Interviewer: How does a small helical protein grip a site where charged side chains, exposed backbone and greasy patches lie close together? That is the problem this DUF4625 domain-containing protein poses for a 66-residue minibinder.

The target sequence is: MRMKLIIGSALLLLTCSCHQKTIGYLLTEDAGYLPDTMVIRKTLDPKLDSIRIESRAPWVSLAMQGYEGTELIVFSIENVTSTAGEEAIRYFKENLSIRGAGTMLFPIDNDAVPGRYVVSVRLTNPGYTQVVNNAFTFVVEP

The starting binder is: DEQEAKWMIQNVIDMVHEEYPEVEIEVLLEFAKEVLDENQGQITMNKFEEELMKKAEAEAEALANQ

Designer: Polar groups need partners to replace the water they lose on binding, while nonpolar surfaces need a matching shape. Every structure and outcome here is a computed prediction, plausible but untested by experiment.

Interviewer: The first candidate is E26F, in the binder's second helix, where Glu26 forms a salt bridge with target Lys47. Does it make the binder stickier?

Designer: No, it is predicted to be far less sticky. No reliable bound arrangement emerges, so the new contacts are unknown. Phenylalanine cannot pair with lysine's charge, which may explain the loss.

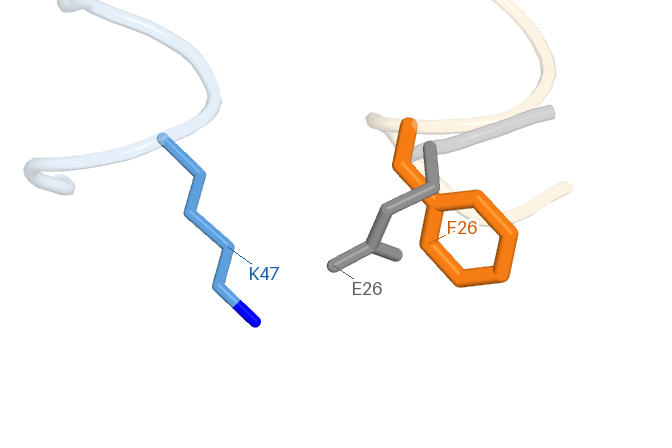
E26F laid onto the earlier design's pose, with the old side chain gray, the new one orange and target Lys47 blue. Here and below, any dashes link polar atoms that lie close in one sampled model; some don't hold up in repeat predictions, and the text doesn't count them.

Interviewer: Back on the starting design, I9L and E18G come together in the first helix. Ile9 grazes target Ile51, while Glu18 rests against target Val39, near the target's like-charged Glu141. Could they tighten the hold?

Designer: No, the modelled hold is looser. Neither new residue keeps a consistent contact, and binder Met15 leaves target Ser61 and Leu62. Glycine may destabilize the helix, though either change could be responsible.

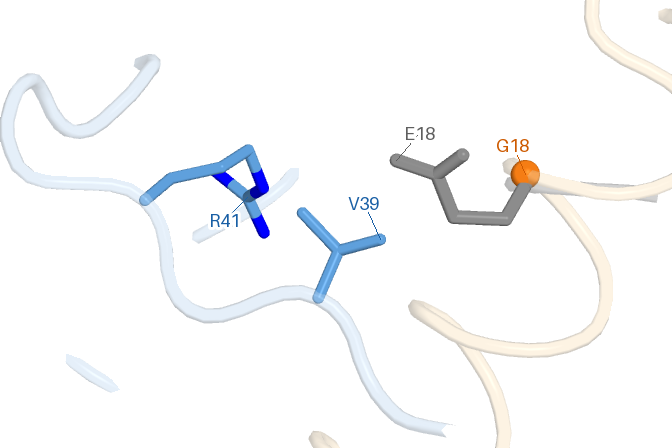
The E18G change beside target Val39 and Arg41.

Interviewer: In the same helix, Asn11 hydrogen-bonds to target Arg52 and the backbone of Pro58 and Val60, while binder Asp14 forms salt bridges with target Arg41 and Arg52. Are N11T and D14L together expected to increase affinity?

Designer: No, a large decrease is expected. Thr11 bonds to the target's Val60 backbone and touches its Leu62, while Leu14 meets target Leu48. These contacts probably cannot replace the polar network around the arginines, although the cost of each change is unknown.

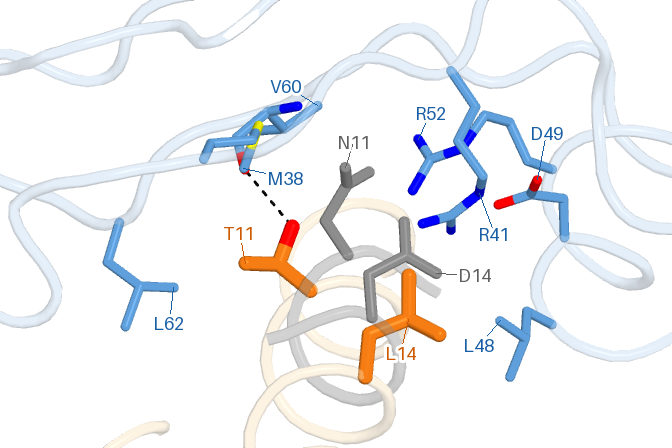
N11T and D14L among target residues including Arg41, Leu48, Arg52, Val60 and Leu62.

Interviewer: E18Q removes the charge beside target Val39, and comes with I25M in the second helix, where Ile25 lies against target Lys47 and Leu48. Is binding up, down or flat?

Designer: Sharply down, in the prediction. Gln18 gains a hydrogen bond to the backbone of target Val39, but Met25 touches only target Leu48, which binder His17 no longer contacts. A poorer fit along that loop may outweigh the new bond.

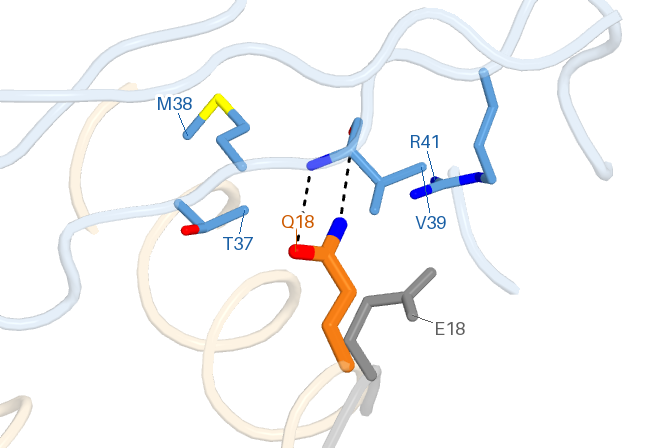
The E18Q change with target Thr37, Met38, Val39 and Arg41.

Interviewer: What about I25L alone, swapping the isoleucine against target Lys47 and Leu48 for its isomer? Is that stickier?

Designer: No, the computed binder is much less sticky. Leu25 touches both residues and some contacts form elsewhere, but binder Gln10 loses its contact with target Asp49 and its bond to the target's Arg52 backbone. Moving the side chain's branch point may shift how the binder sits.

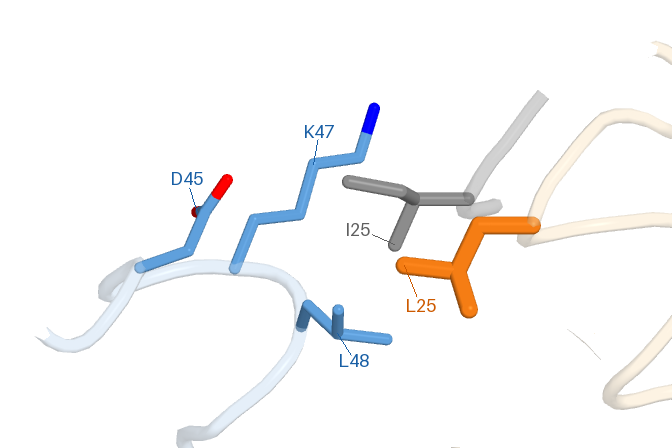
I25L beside target Asp45, Lys47 and Leu48.

Interviewer: Gln10, in the first helix, hydrogen-bonds to the backbone of target Leu48, Ile51 and Arg52. Could Q10M give a tighter hold?

Designer: No, a far looser one is predicted. Met10 simply leans on target Ile51. Methionine has a similar reach but no amide, so it probably leaves that stretch of backbone short of hydrogen-bond partners.

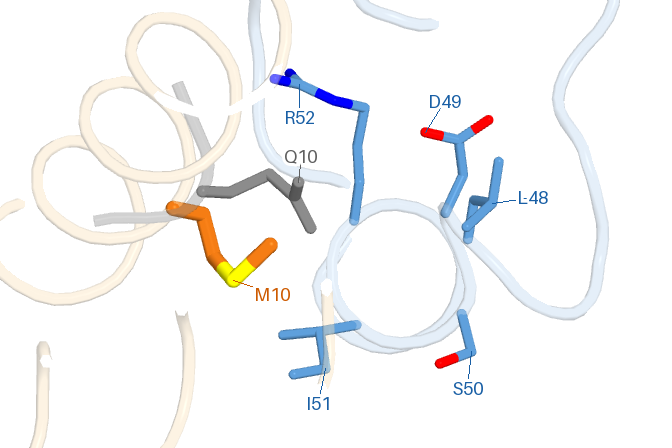
Q10M beside the target stretch from Leu48 to Arg52.

Interviewer: The next candidate pairs E26D with L29M in the second helix. Glu26 has its salt bridge to target Lys47, which binder Leu29 only brushes. Should affinity rise?

Designer: Yes, an increase is expected, and both changes carry forward into the best design so far. Asp26 keeps the salt bridge and also nestles against target Lys47, while Met29 skims target Lys47, Leu48 and Ser50. A closer fit to this region may compensate for binder Asn11 losing contacts, including its bond to target Pro58. Neither change can take the credit alone.

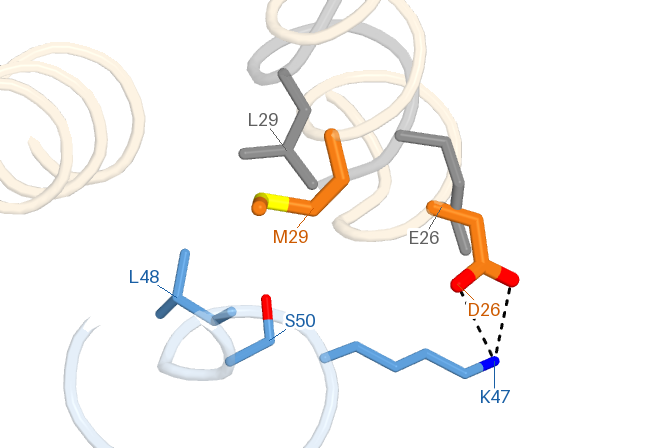
E26D and L29M with target Lys47, Leu48 and Ser50.

Interviewer: In that design, first-helix Met15 sits against target Pro35 and Leu62. Up, down or flat for M15L?

Designer: Flat, as modelled, so methionine stays. Leu15 keeps target Pro35 but loses Leu62. That suggests a shorter nonpolar side chain can do most of the job here.

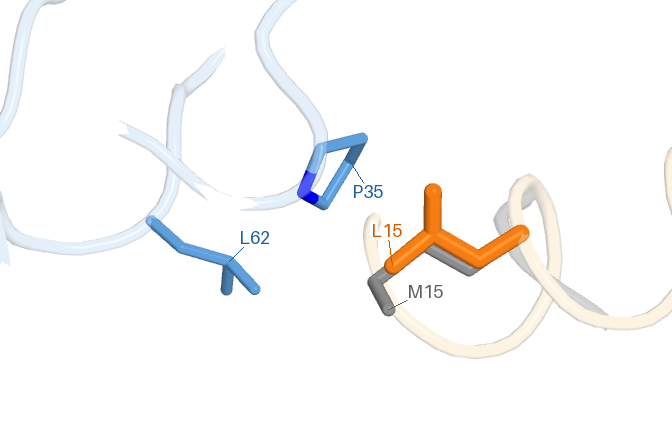
M15L with target Pro35 and Leu62.

Interviewer: I25P puts proline where binder Ile25 meets target Lys47 and Leu48. Does that make it stickier?

Designer: No, it is predicted to be about equally sticky, and is not kept. Pro25 retains target Leu48, while binder Met29 settles against target Leu48 and Ile51, perhaps making up for the lost lysine contact. Proline often disrupts helices, but this position seems to accommodate it.

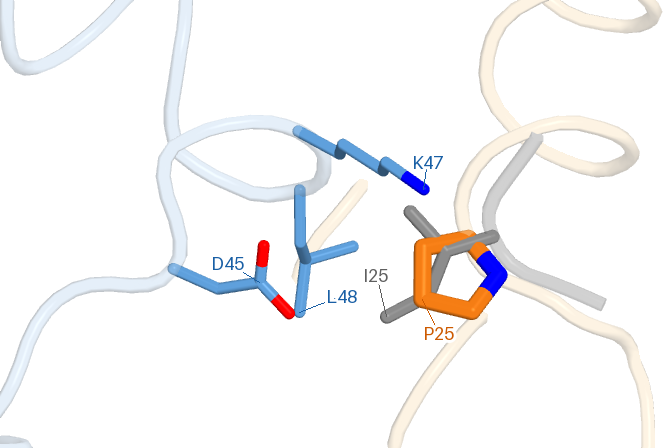
I25P near target Asp45, Lys47 and Leu48.

Interviewer: Q10M comes up again, now with Asp26 and Met29 in the binder. Gln10 still bonds to the backbone of target Leu48, Ile51 and Arg52. Could the hold tighten in this setting?

Designer: No, the predicted hold is again far looser. Met10 touches target Ile51 and Arg52 without those bonds. Binder Asn11 regains hydrogen bonds, but Asp26 loses its salt bridge to target Lys47. The same result in both settings points to the glutamine's amide as important.

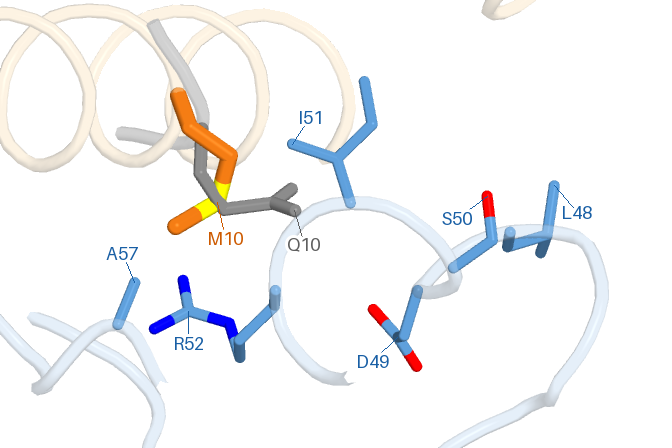
Q10M with target Leu48 through Arg52, and Ala57.

Interviewer: Ile13, in the first helix, makes only glancing contact with target Leu48 and Ile51. Is I13M expected to raise affinity?

Designer: Yes, a rise is expected, and Met13 joins the best design so far. It has no stable contact with the target, so its own contacts don't explain the gain. The effect may be indirect: binder Ile9 now meets target Ile51, and binder Asn11 bonds again to target Arg52 and the Pro58 backbone, though some packing is lost elsewhere.

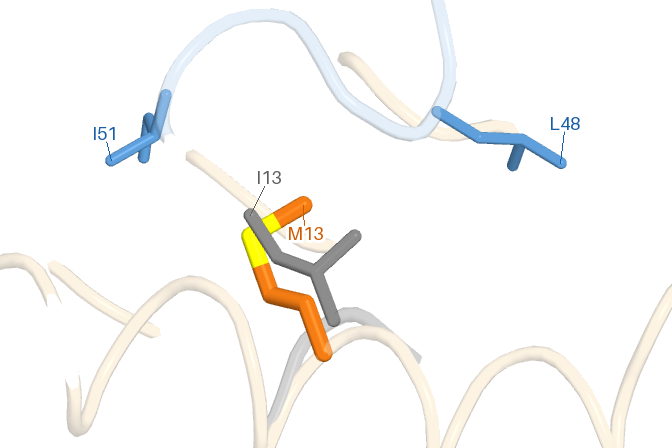
I13M with target Leu48 and Ile51.

Interviewer: Trp7, also in the first helix, lies against target Ala57, Pro58 and Leu105. Which way does W7M move binding?

Designer: Far down, by prediction. The candidate has no dependable placement on the target, so I can't describe contacts for Met7. A flexible, narrow side chain probably cannot replace the broad, rigid ring over that nonpolar patch.

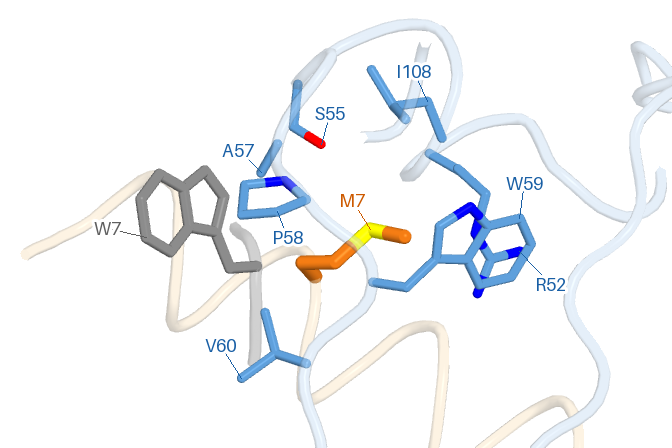
W7M among target residues including Ala57, Pro58, Trp59 and Val60.

Interviewer: Now I25L comes with M29L. In the best design so far, Ile25 touches target Leu48 and Met29 touches target Ile51. Is the binder stickier with leucines there?

Designer: No, it is modelled as far less sticky. Leu25 reaches target Lys47 and Leu48, but Leu29 has no lasting contact. Binder Lys6 also parts from target Ser55, and binder Met45 from target Ser61. Since I25L was damaging alone, this does not establish what reverting position 29 costs.

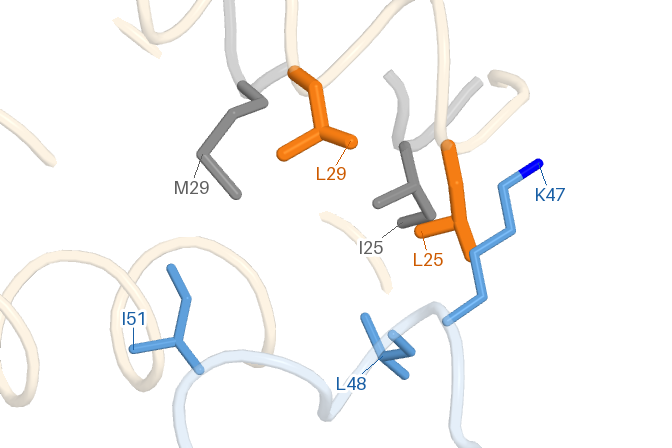
I25L and M29L with target Lys47, Leu48 and Ile51.

Interviewer: I25V shortens that same isoleucine beside target Leu48. Could it give a tighter hold?

Designer: No, the computed hold stays similar, and isoleucine remains. Val25 touches target Lys47 and Leu48, just as leucine does, so the contact partners don't explain the difference. Isoleucine, valine and proline all carry bulk close to the backbone, which may suit this spot better than leucine's more distant fork or methionine's long chain.

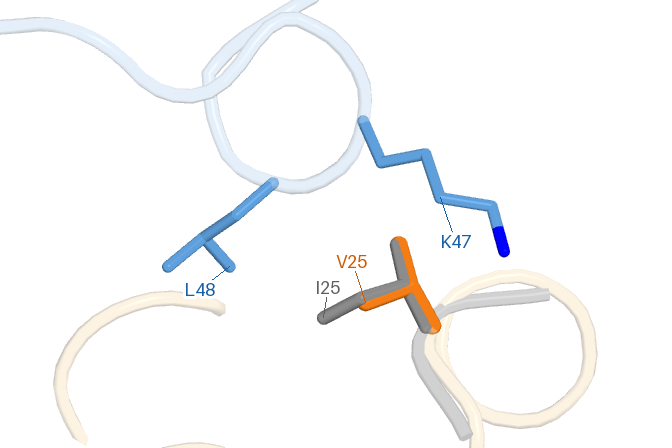
I25V beside target Lys47 and Leu48.

Interviewer: Early in the first helix, Glu4 forms a salt bridge with target Arg99. Would you expect E4D to increase affinity?

Designer: No, a large drop is expected. Asp4 still makes the bridge, while binder Met45 loses target Ser61 and binder Ile25 gains target Lys47. Those shifts hardly account for so large an effect. Perhaps the shorter side chain reaches the arginine only at a cost to the overall fit.

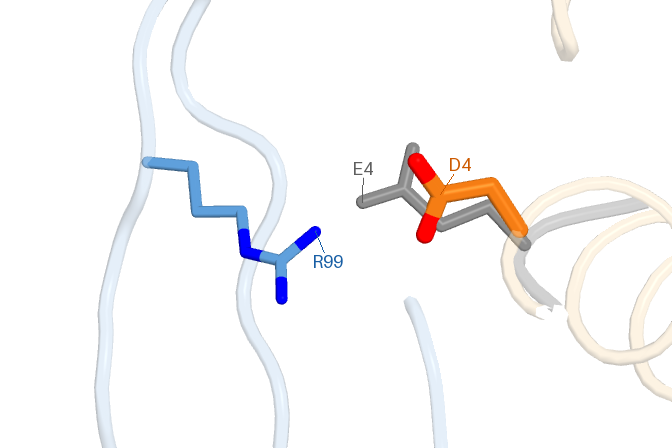
E4D with target Arg99.

Interviewer: M29P replaces the second-helix methionine that rests on target Ile51. Up, down or flat?

Designer: Predicted binding goes steeply down. Pro29 makes no persistent contact, and binder Ile9 also loses target Ile51. Proline lacks the backbone hydrogen that a helix normally uses, and may distort the helix here in a way it doesn't at position 25.

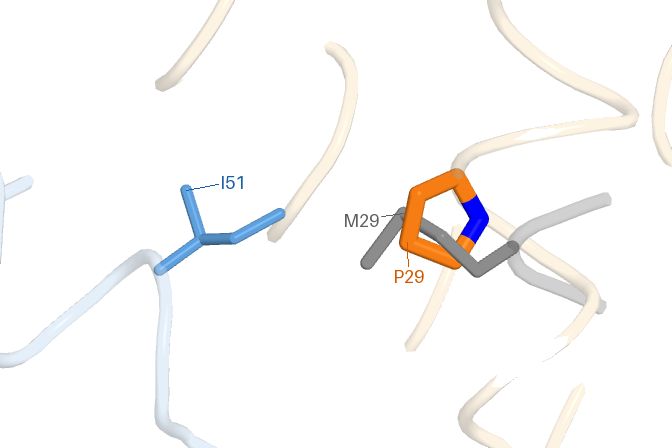
M29P beside target Ile51.

Interviewer: In the third helix, Glu49 lies against target Leu62. Does E49Y make the binder stickier?

Designer: Yes, it is predicted to be stickier, and the change is kept. Tyr49 retains target Leu62 and extends to Pro35, while binder Ile25 regains target Lys47. An aromatic ring probably suits this nonpolar patch better than a carboxylate, which is costly to take out of water.

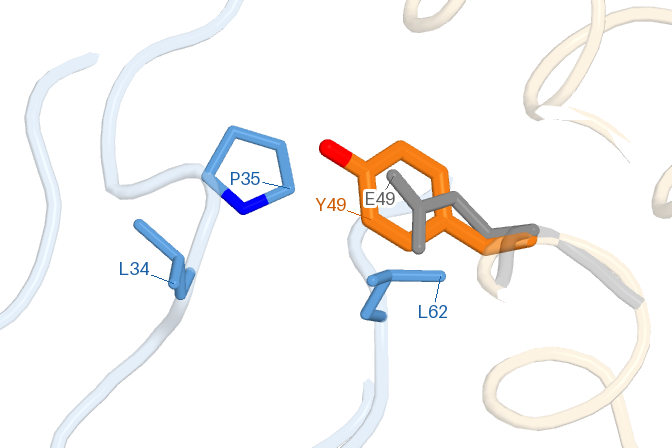
E49Y with target Leu34, Pro35 and Leu62.

Interviewer: Which design is best overall?

Designer: The one carrying I13M, E26D, L29M and E49Y. It is predicted to bind far better than the starting design, and its interface is modelled with confidence.

Its sequence is: DEQEAKWMIQNVMDMVHEEYPEVEIDVLMEFAKEVLDENQGQITMNKFYEELMKKAEAEAEALANQ

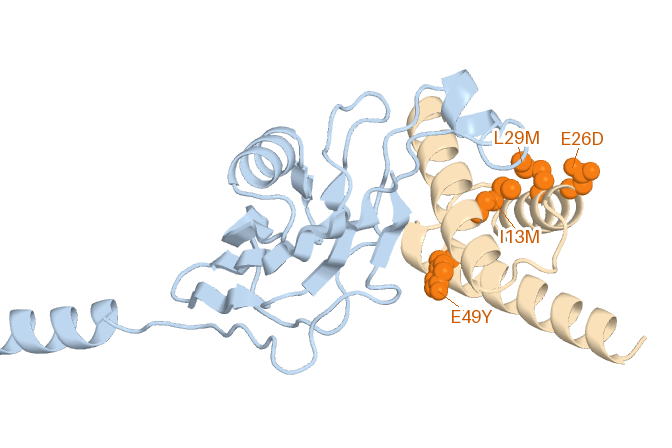
The whole final complex, with the target pale blue, the binder pale orange and the side chains that differ from the start as orange spheres.

Interviewer: So what does this target want from a binder?

Designer: The predictions favor a first helix with a broad aromatic ring and well-placed polar groups. Binder Trp7 covers target Ala57, Pro58 and Leu105, binder Gln10 offers an amide to the target's backbone, and binder Glu4 reaches target Arg99, where length seems to matter as well as charge. The binder's Asn11 and Asp14, changed only as a pair, supply further backbone bonds and salt bridges to target Arg41 and Arg52.

Around that core, they favor isoleucine at binder position 25, with valine or proline about as good, and Asp26 together with Met29 beside target Lys47 and Ile51. Binder Met13 appears to help indirectly. The target's Pro35 and Leu62 patch suits methionine or leucine at binder position 15 and tyrosine at 49.

They disfavor replacing the first helix's polar contacts with greasy ones, shrinking Trp7 or Glu4, and placing leucine at 25, phenylalanine at 26 or proline at 29. Both candidates that alter binder Glu18 also fare worse, though each carries another change. Even a swap that preserves charge or greasiness can be costly here, so the predictions favor matching each side chain's length and shape as well as its chemistry.